# Shaping a nanobody against a DJ-1/PfpI domain

The surface this nanobody covers combines helices, strands and connecting loops, with nonpolar side chains lying among acidic and basic ones. It belongs to a DJ-1/PfpI domain-containing protein from Mycoplasmatota, and the sequence may represent just one domain.

Target sequence: MNLLVIIEDNFKDVELVTPLTIFQTSQKFNKIDFYNPTLKVAKGVNGLAKIENIHNEININDYDMVFIPGGPGSQDLRKNLKSINIINQLYEKMNKKLVAICDAPNVLSEHKIIQNEKFSSYPTDWSSEYRTSNWTTELISKSNNKLYTGNSPYSSAKLAFMVIIEVFGYDVALKTYQIFAGSPDAKEIVL

Starting nanobody: QVQLVESGGGVVQPGRSLRLSCAASGFTFSSSFMGWYRQAPGKQRELVASISAGGDYINYADSVKGRFTISRDNSKNTMYLQMNSLKPEDTAVYYCAKYGYEGGRFLPYWGQGTQVTVSS

In silico complex, binder last:
Amino acid sequence: MNLLVIIEDNFKDVELVTPLTIFQTSQKFNKIDFYNPTLKVAKGVNGLAKIENIHNEININDYDMVFIPGGPGSQDLRKNLKSINIINQLYEKMNKKLVAICDAPNVLSEHKIIQNEKFSSYPTDWSSEYRTSNWTTELISKSNNKLYTGNSPYSSAKLAFMVIIEVFGYDVALKTYQIFAGSPDAKEIVL
Amino acid sequence: QVQLVESGGGVVQPGRSLRLSCAASGFTFSSSFMGWYRQAPGKQRELVASISAGGDYINYADSVKGRFTISRDNSKNTMYLQMNSLKPEDTAVYYCAKYGYEGGRFLPYWGQGTQVTVSS
């Protein structure tokens, strides 16, 4: 599976690093690319992660899934119409899988990329009018076999494991968990 | 409440076929990864086949590859297992399953199972 990460400066470090590490550990992702129309480098808001290999041009046909971390960088994403258009093309027009966390699902609701789908997000003050009847306080949510959302930095690992379960199955997710948690004999995933 | 109801089991001779059905309710079937498991007497439950919500990812146990076919009909909330060229080693209780998130755990939901007996 080929993953596209829509990245902004001031992304939430744990919301990017934890899911990507879990996805890589699953060995089911052939390619993970970062996109921003203008940035060459993106730095996490916590100063712990730095992304230097950012594509300013991409072929959307190369990707099966799009991932969007949250954090203060979501405010830049709200205004980034090139990135919003890519997300809409992959999710709405091409029916690809969309994973978003924290404040990022709020941006997707604002831009009507999420319309009637159940979603989880961070309850930021700015997004109250975009957290409509389909919004939930659950840590993680899934909808329409293609939308997967988490509400907070705390949900980062839970979201990643839900994605692996729903895309590749429980046995793949359990093997990933055994490695990721250092629990080679684990019979269940406990997060 | 999640409910999974298996049907289509029975007693058959080696080399014959059976088709299992799993009727699902109490959750959004069309967005759920589903699986068939089996448990023979004195053995652990094992994966037989699994299928993604859209049918775009399918996995089989090595022991059933080429003989069993998993499918689903999301409009009927039903998953199927077509079992061809049945062997005595396929004798087991067959369960359909899904996994849900609850209380910090990804928990399985199981049906009651359907018995498949392959004997000469």

Every structure and binding outcome here is computed, and none is measured. Numbering is sequential along each chain and follows no antibody scheme.

Initially, the binder's CDR3 loop lies against target I140, K158, M162, I165 and Y170, while CDR1 and CDR2 reach the regions around target N145 and F168. All substitutions are in the binder. Each mutant is built from, and compared with, the best design so far, called the working design.

## 1. L107→R and P108→L

Neither of these CDR3 residues starts with a steady target contact. Replacing both is predicted to stabilize the complex, and the mutant becomes the working design.

L108 rests against target Y170, while R107 only grazes target Y170 and E188. Binder Y37 also gains a hydrogen bond to target D171. Leucine covering an aromatic ring is a plausible source of the gain, though the substitutions are not tested separately.

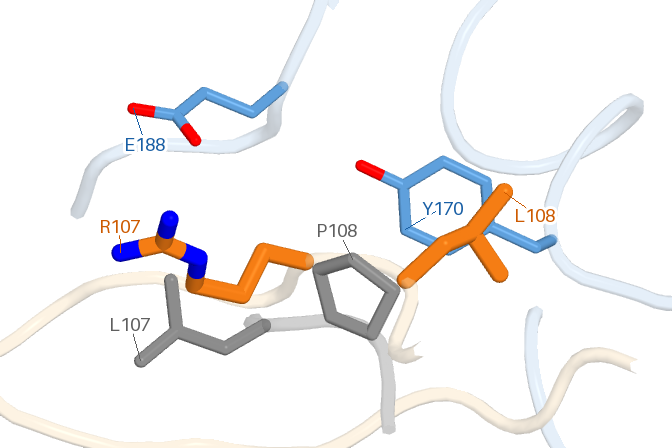
L107→R and P108→L near target Y170 and E188, with old side chains gray, new ones orange and target residues blue. Throughout, dashed lines are the polar contacts of just the one model drawn; the text counts only contacts that most of the models share.

## 2. G104→N and L108→W

Binder G104 makes a backbone hydrogen bond with target L191, and L108 lies on target Y170. The mutant ranks higher, so both substitutions carry forward.

N104 trades the backbone bond for contact with target E138, and W108 stays on target Y170. Tryptophan's broad ring may cover the tyrosine better than leucine does, but either substitution could contribute.

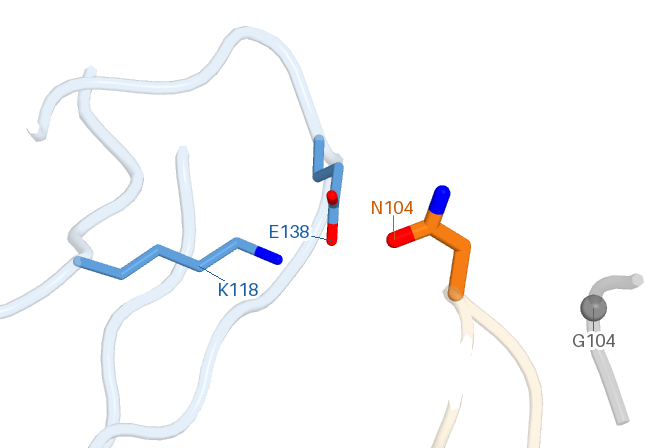
G104→N near target K118 and E138, with the old binder laid onto the new pose.

## 3. Y99→M and W108→Y

Binder Y99 and W108 both meet target Y170, and Y99 also touches target I165. This pair of substitutions is expected to reduce affinity sharply and is dropped.

No reliable pose emerges, so new contacts cannot be described. Removing one ring and shrinking another may take too much packing from the same patch.

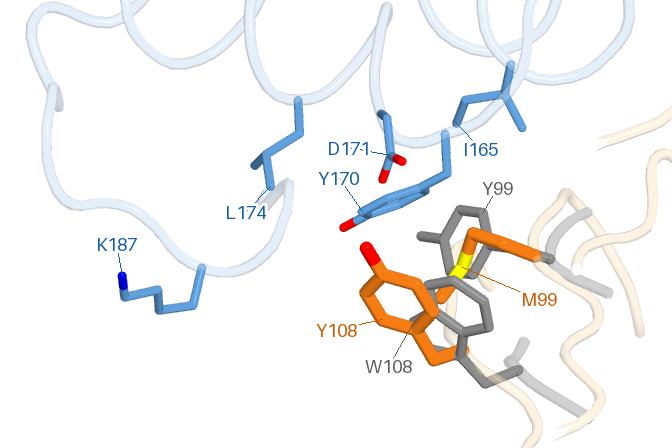
Y99→M and W108→Y with target I165, Y170 and D171.

## 4. F33→V and G54→D

In CDR1, F33 lies along target V167, F168 and G169, while G54 in CDR2 brushes target N145. The mutant ranks about the same, and the working design stands.

V33 keeps the same partners, and D54 finds no steady one. A smaller nonpolar side chain appears adequate at position 33, at least in this pairing.

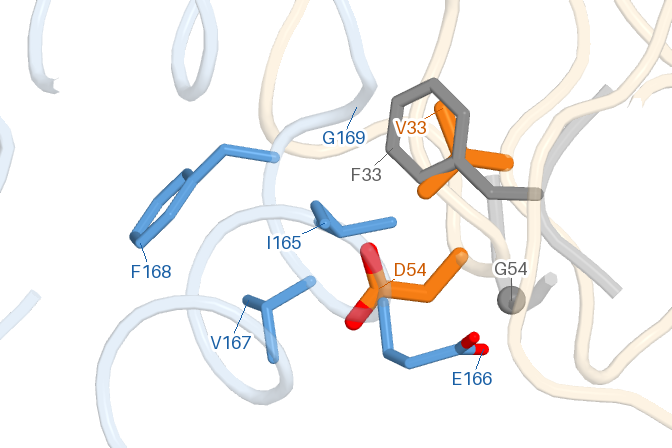
F33→V and G54→D with target V167, F168 and G169.

## 5. S52→N and G54→D

These CDR2 residues sit at the margin, S52 just reaching target V167 and G54 just reaching target N145. Predicted affinity is essentially unchanged, and neither substitution is kept.

N52 remains peripheral, while D54 now hydrogen-bonds to target N145. A polar bond at an interface's edge often merely replaces one to water, which may be why no gain appears.

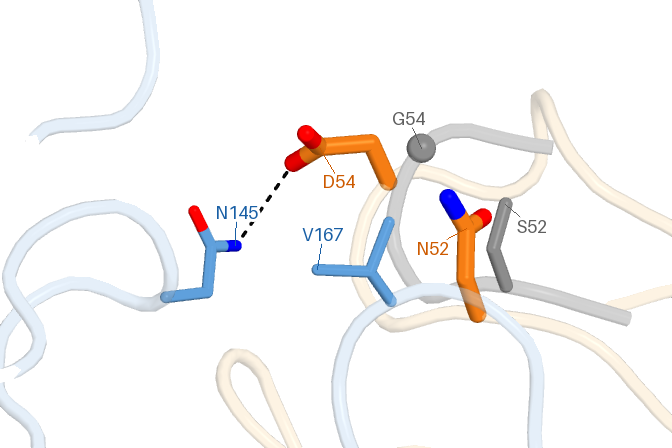
S52→N and G54→D near target V167 and N145.

## 6. Y101→E and N104→G

In CDR3, Y101 covers target I140 and M162 and makes a backbone hydrogen bond to target E166. Binder N104 touches target E138. The mutant ranks far lower and is discarded.

Its placement on the target is uncertain. Putting a carboxylate where a ring covers nonpolar side chains is a likely cost, although the glycine's share is not isolated.

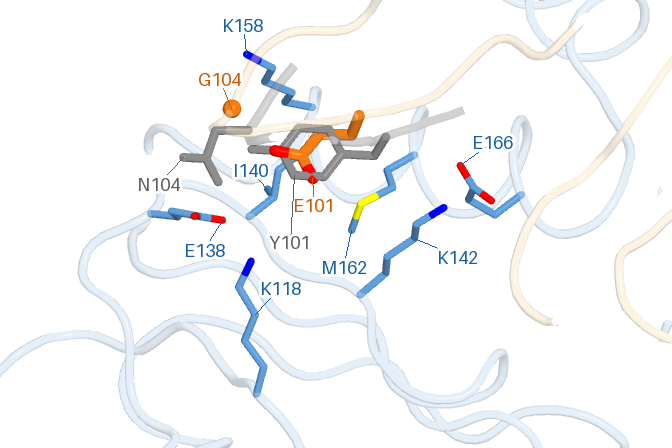
Y101→E and N104→G with target E138, I140, M162 and E166.

## 7. F33→P and W108→L

Binder F33 contacts target V167 through G169, and W108 covers target Y170. Together the substitutions are predicted to destabilize the complex, so neither is retained.

The binder shifts, with P33 meeting target E166 and L108 still on target Y170. Binder D56 gains a salt bridge to target K97, but Y101 leaves target I140. Proline may distort CDR1, and leucine offers less surface than tryptophan.

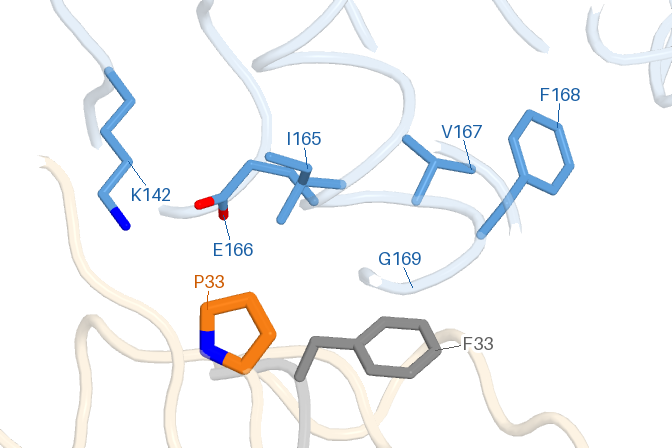
F33→P beside target E166, V167, F168 and G169.

## 8. S31→H and F106→V

In CDR1, S31 touches target N144, while F106 in CDR3 nestles among target I140, K158, M162, I165 and L191. The change is expected to reduce affinity greatly and is set aside.

H31 meets target N145, and V106 contacts target Y170 instead of the phenylalanine's partners. Binder Y101 also loses target I140 and M162. Valine is probably too short to fill this largely nonpolar site.

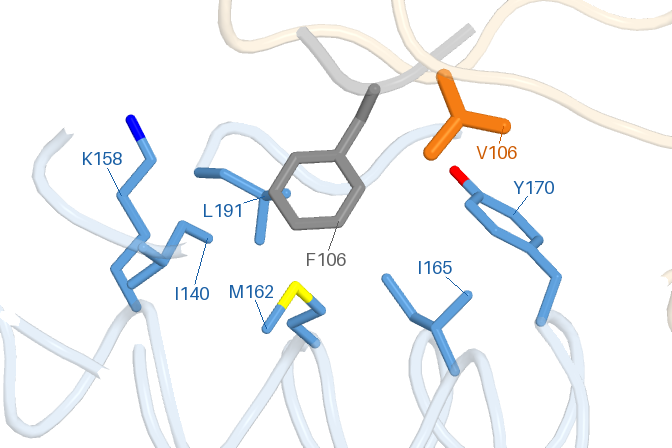
F106→V with target I140, K158, M162, I165, Y170 and L191.

## 9. Y99→T and W108→Y

Binder Y99 spans target I165 and Y170, sharing the latter with W108. This mutant ranks far below the working design, which stays in place.

The new residues keep those partners, and Y108 adds a hydrogen bond to target D171. However, the pose moves, separating binder Y101 from target M162 and binder F106 from target K158. Smaller side chains may reach the same partners only at the expense of neighboring packing.

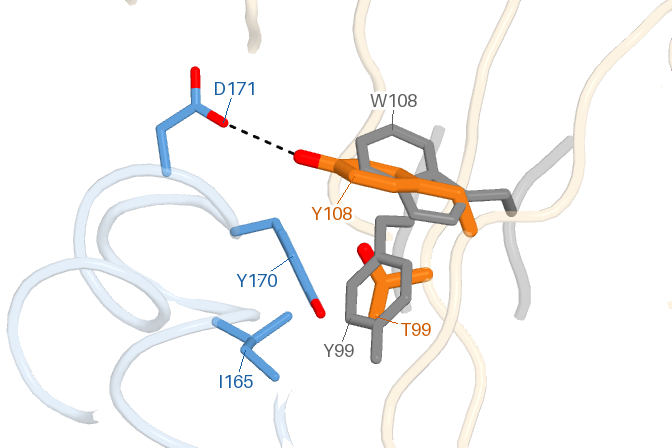
Y99→T and W108→Y near target I165, Y170 and D171.

## 10. Y57→T and F106→M

In CDR2, Y57 lies against target M1 and F168, while binder F106 occupies the site around target M162 and I165. The substitutions are predicted to destabilize the complex severely and are not kept.

T57 retains target F168 and hydrogen-bonds to the backbone of target V167. M106 gains target F161 but loses M162 and I165, and binder framework residues Y37 and L47 leave target D171. A flexible chain may be a poor replacement for a flat ring, even when both are hydrophobic, though either lost ring could matter.

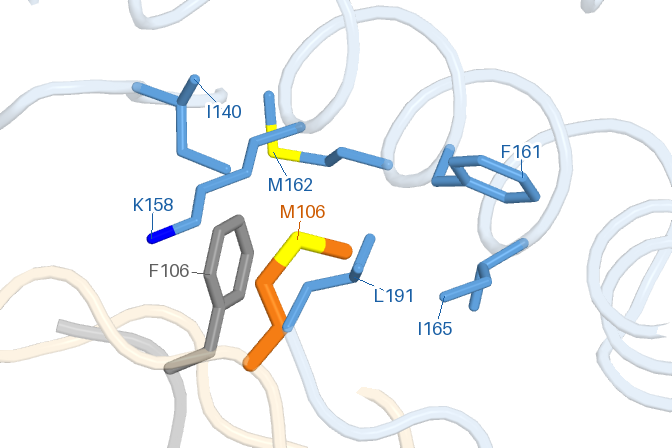
F106→M among target I140, F161, M162 and I165, with the old binder laid onto the new pose.

## 11. S30→Y and W108→V

S30 in CDR1 skims target N145, and binder W108 rests on target Y170. A large reduction in affinity is expected, and the working design is unchanged.

There is no dependable pose to inspect. Valine may cover the target tyrosine poorly, but a cost from the bulky Y30 cannot be excluded.

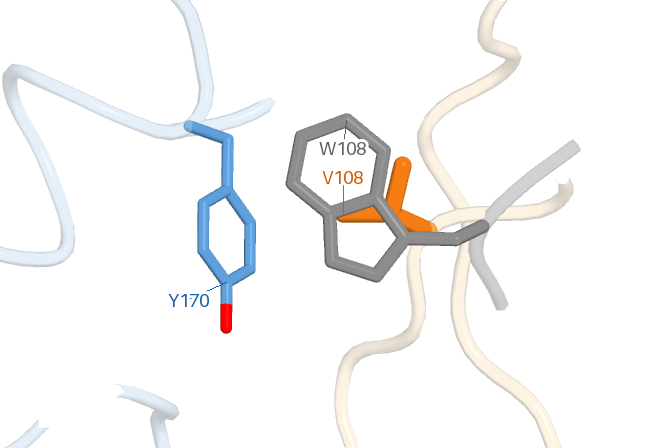
W108→V beside target Y170.

## 12. E102→K and W108→L

E102 in CDR3 forms a salt bridge with target K142, while binder W108 contacts target Y170. Ranking far lower, the mutant is dropped.

L108 preserves its contact, but K102 has no steady partner. Reversing a charge near a target lysine probably turns attraction into repulsion, adding to any cost of the smaller residue at 108.

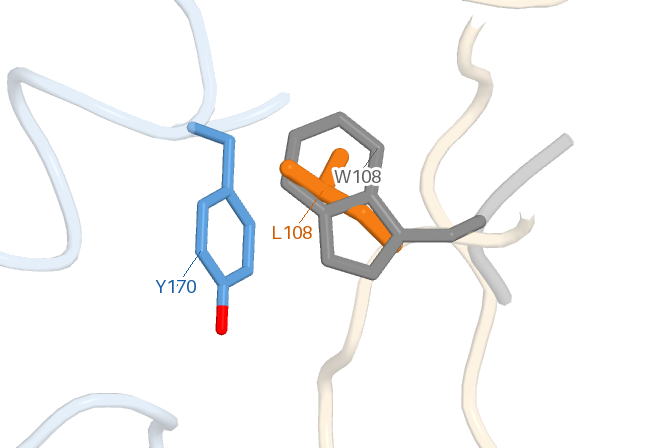
W108→L beside target Y170.

## 13. Y57→F and N104→Y

Binder Y57 touches target M1 and F168, and N104 touches target E138. The substitutions are expected to reduce affinity and do not carry forward.

F57 holds target F168 but loses M1, while Y104 stays against target E138. The missing hydroxyl may help seat residue 57, or the added bulk at 104 may suit the loop poorly.

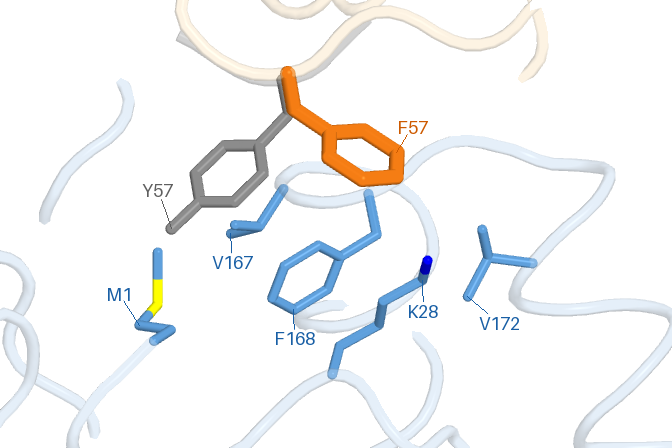
Y57→F near target M1, K28 and F168.

## 14. A53→D and N104→G

A53 in CDR2 makes only glancing contact with target N145, and binder N104 lies against target E138. This combination is predicted to stabilize the complex and becomes the working design.

D53 forms salt bridges with target K97 and K146, placing a negative charge beside a basic patch. G104 scarcely reaches the target, but binder Y101 gains hydrogen bonds to target E138, I140 and K142. Charge pairing is a likely contributor, and glycine may also let CDR3 settle.

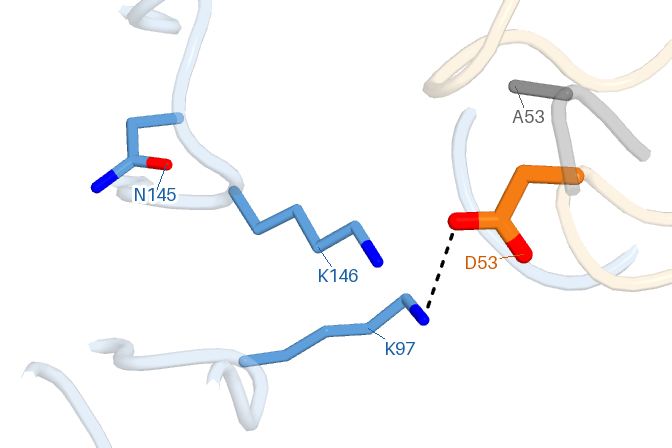
A53→D near target K97, N145 and K146.

## 15. F33→H and K98→D

Binder F33 now contacts target F168 and G169, and K98 in CDR3 sits near the like charge of target K142. The mutant ranks lower and is not adopted.

H33 keeps its partners and adds hydrogen bonds to the target backbone, while D98 makes no steady contact. Binder D53 loses its bridge to target K146, and Y101 its bonds to target E138 and K142. These losses may outweigh any relief of repulsion.

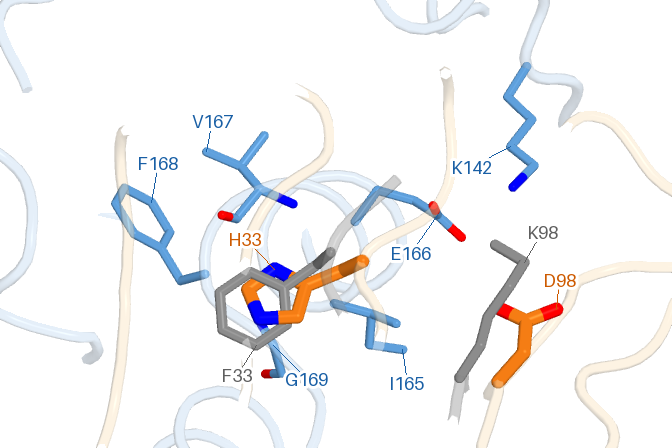
F33→H and K98→D with target K142, V167, F168 and G169.

## 16. G100→K and G104→N

Within CDR3, G100 lightly touches target I165 and E166, and G104 grazes target E138. Replacing both is predicted to destabilize the complex strongly, so the glycines stay.

K100 finds no lasting partner, N104 makes only faint contacts, and binder D53 loses its salt bridges. Because N104 also appears in an earlier working design, the lysine is the stronger suspect, perhaps altering the loop's shape.

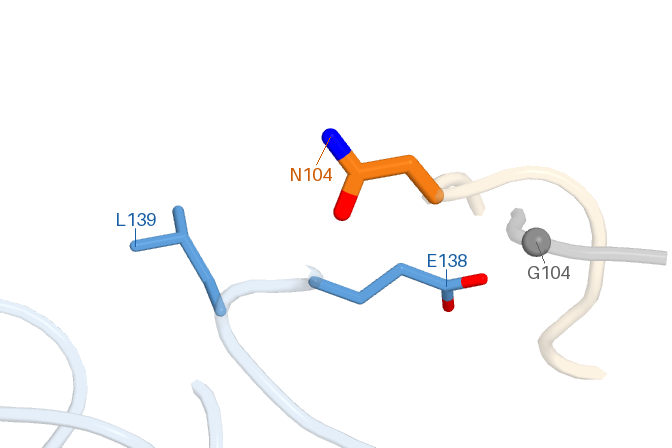
G104→N near target E138 and L139.

## 17. S31→W and K98→N

Binder S31 rests against target K146, and K98 lies near target K142. The mutant is expected to reduce affinity and is left behind.

W31 spreads over target S143, N144 and N145, while N98 has no steady contact. As in mutant 15, binder D53 loses target K146, and Y101 loses its bonds to target E138 and K142. The repetition suggests that K98 helps organize the binder, though it is never changed alone.

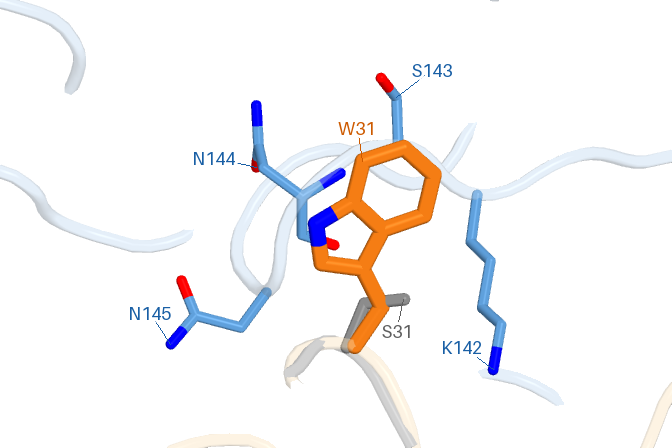
S31→W near target K142, S143, N144 and N145, with the old binder laid onto the new pose.

## The final design and what the target wants

Mutant 14 is the best overall and ranks far higher than the starting nanobody. Its net substitutions are A53→D, L107→R and P108→W, with position 104 back at glycine.

Final sequence: QVQLVESGGGVVQPGRSLRLSCAASGFTFSSSFMGWYRQAPGKQRELVASISDGGDYINYADSVKGRFTISRDNSKNTMYLQMNSLKPEDTAVYYCAKYGYEGGRFRWYWGQGTQVTVSS

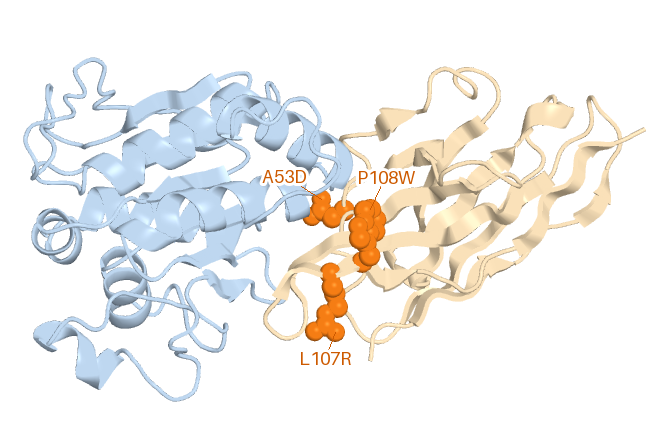
The whole final complex, with the target pale blue, the binder pale orange and side chains that differ from the start as orange spheres.

The predictions favor an aromatic CDR3, with Y101 and F106 over the nonpolar surface around target I140 and M162, Y99 across target I165 and Y170, and W108 on target Y170. Around this core they favor acidic side chains facing lysines: binder D53 with target K97 and K146, and binder E102 with target K142. Tyrosine at binder position 57 appears to suit target M1 and F168, while position 33 seems to accept phenylalanine or valine.

Since substitutions come in pairs, these preferences remain inferences. The predictions argue against shrinking the CDR3 aromatics, putting a charge at 101, placing lysine at 100 or 102, introducing proline at 33, or replacing K98 merely because a like charge is nearby. They favor preserving the aromatic packing and salt bridges over adding hydrogen bonds at their expense.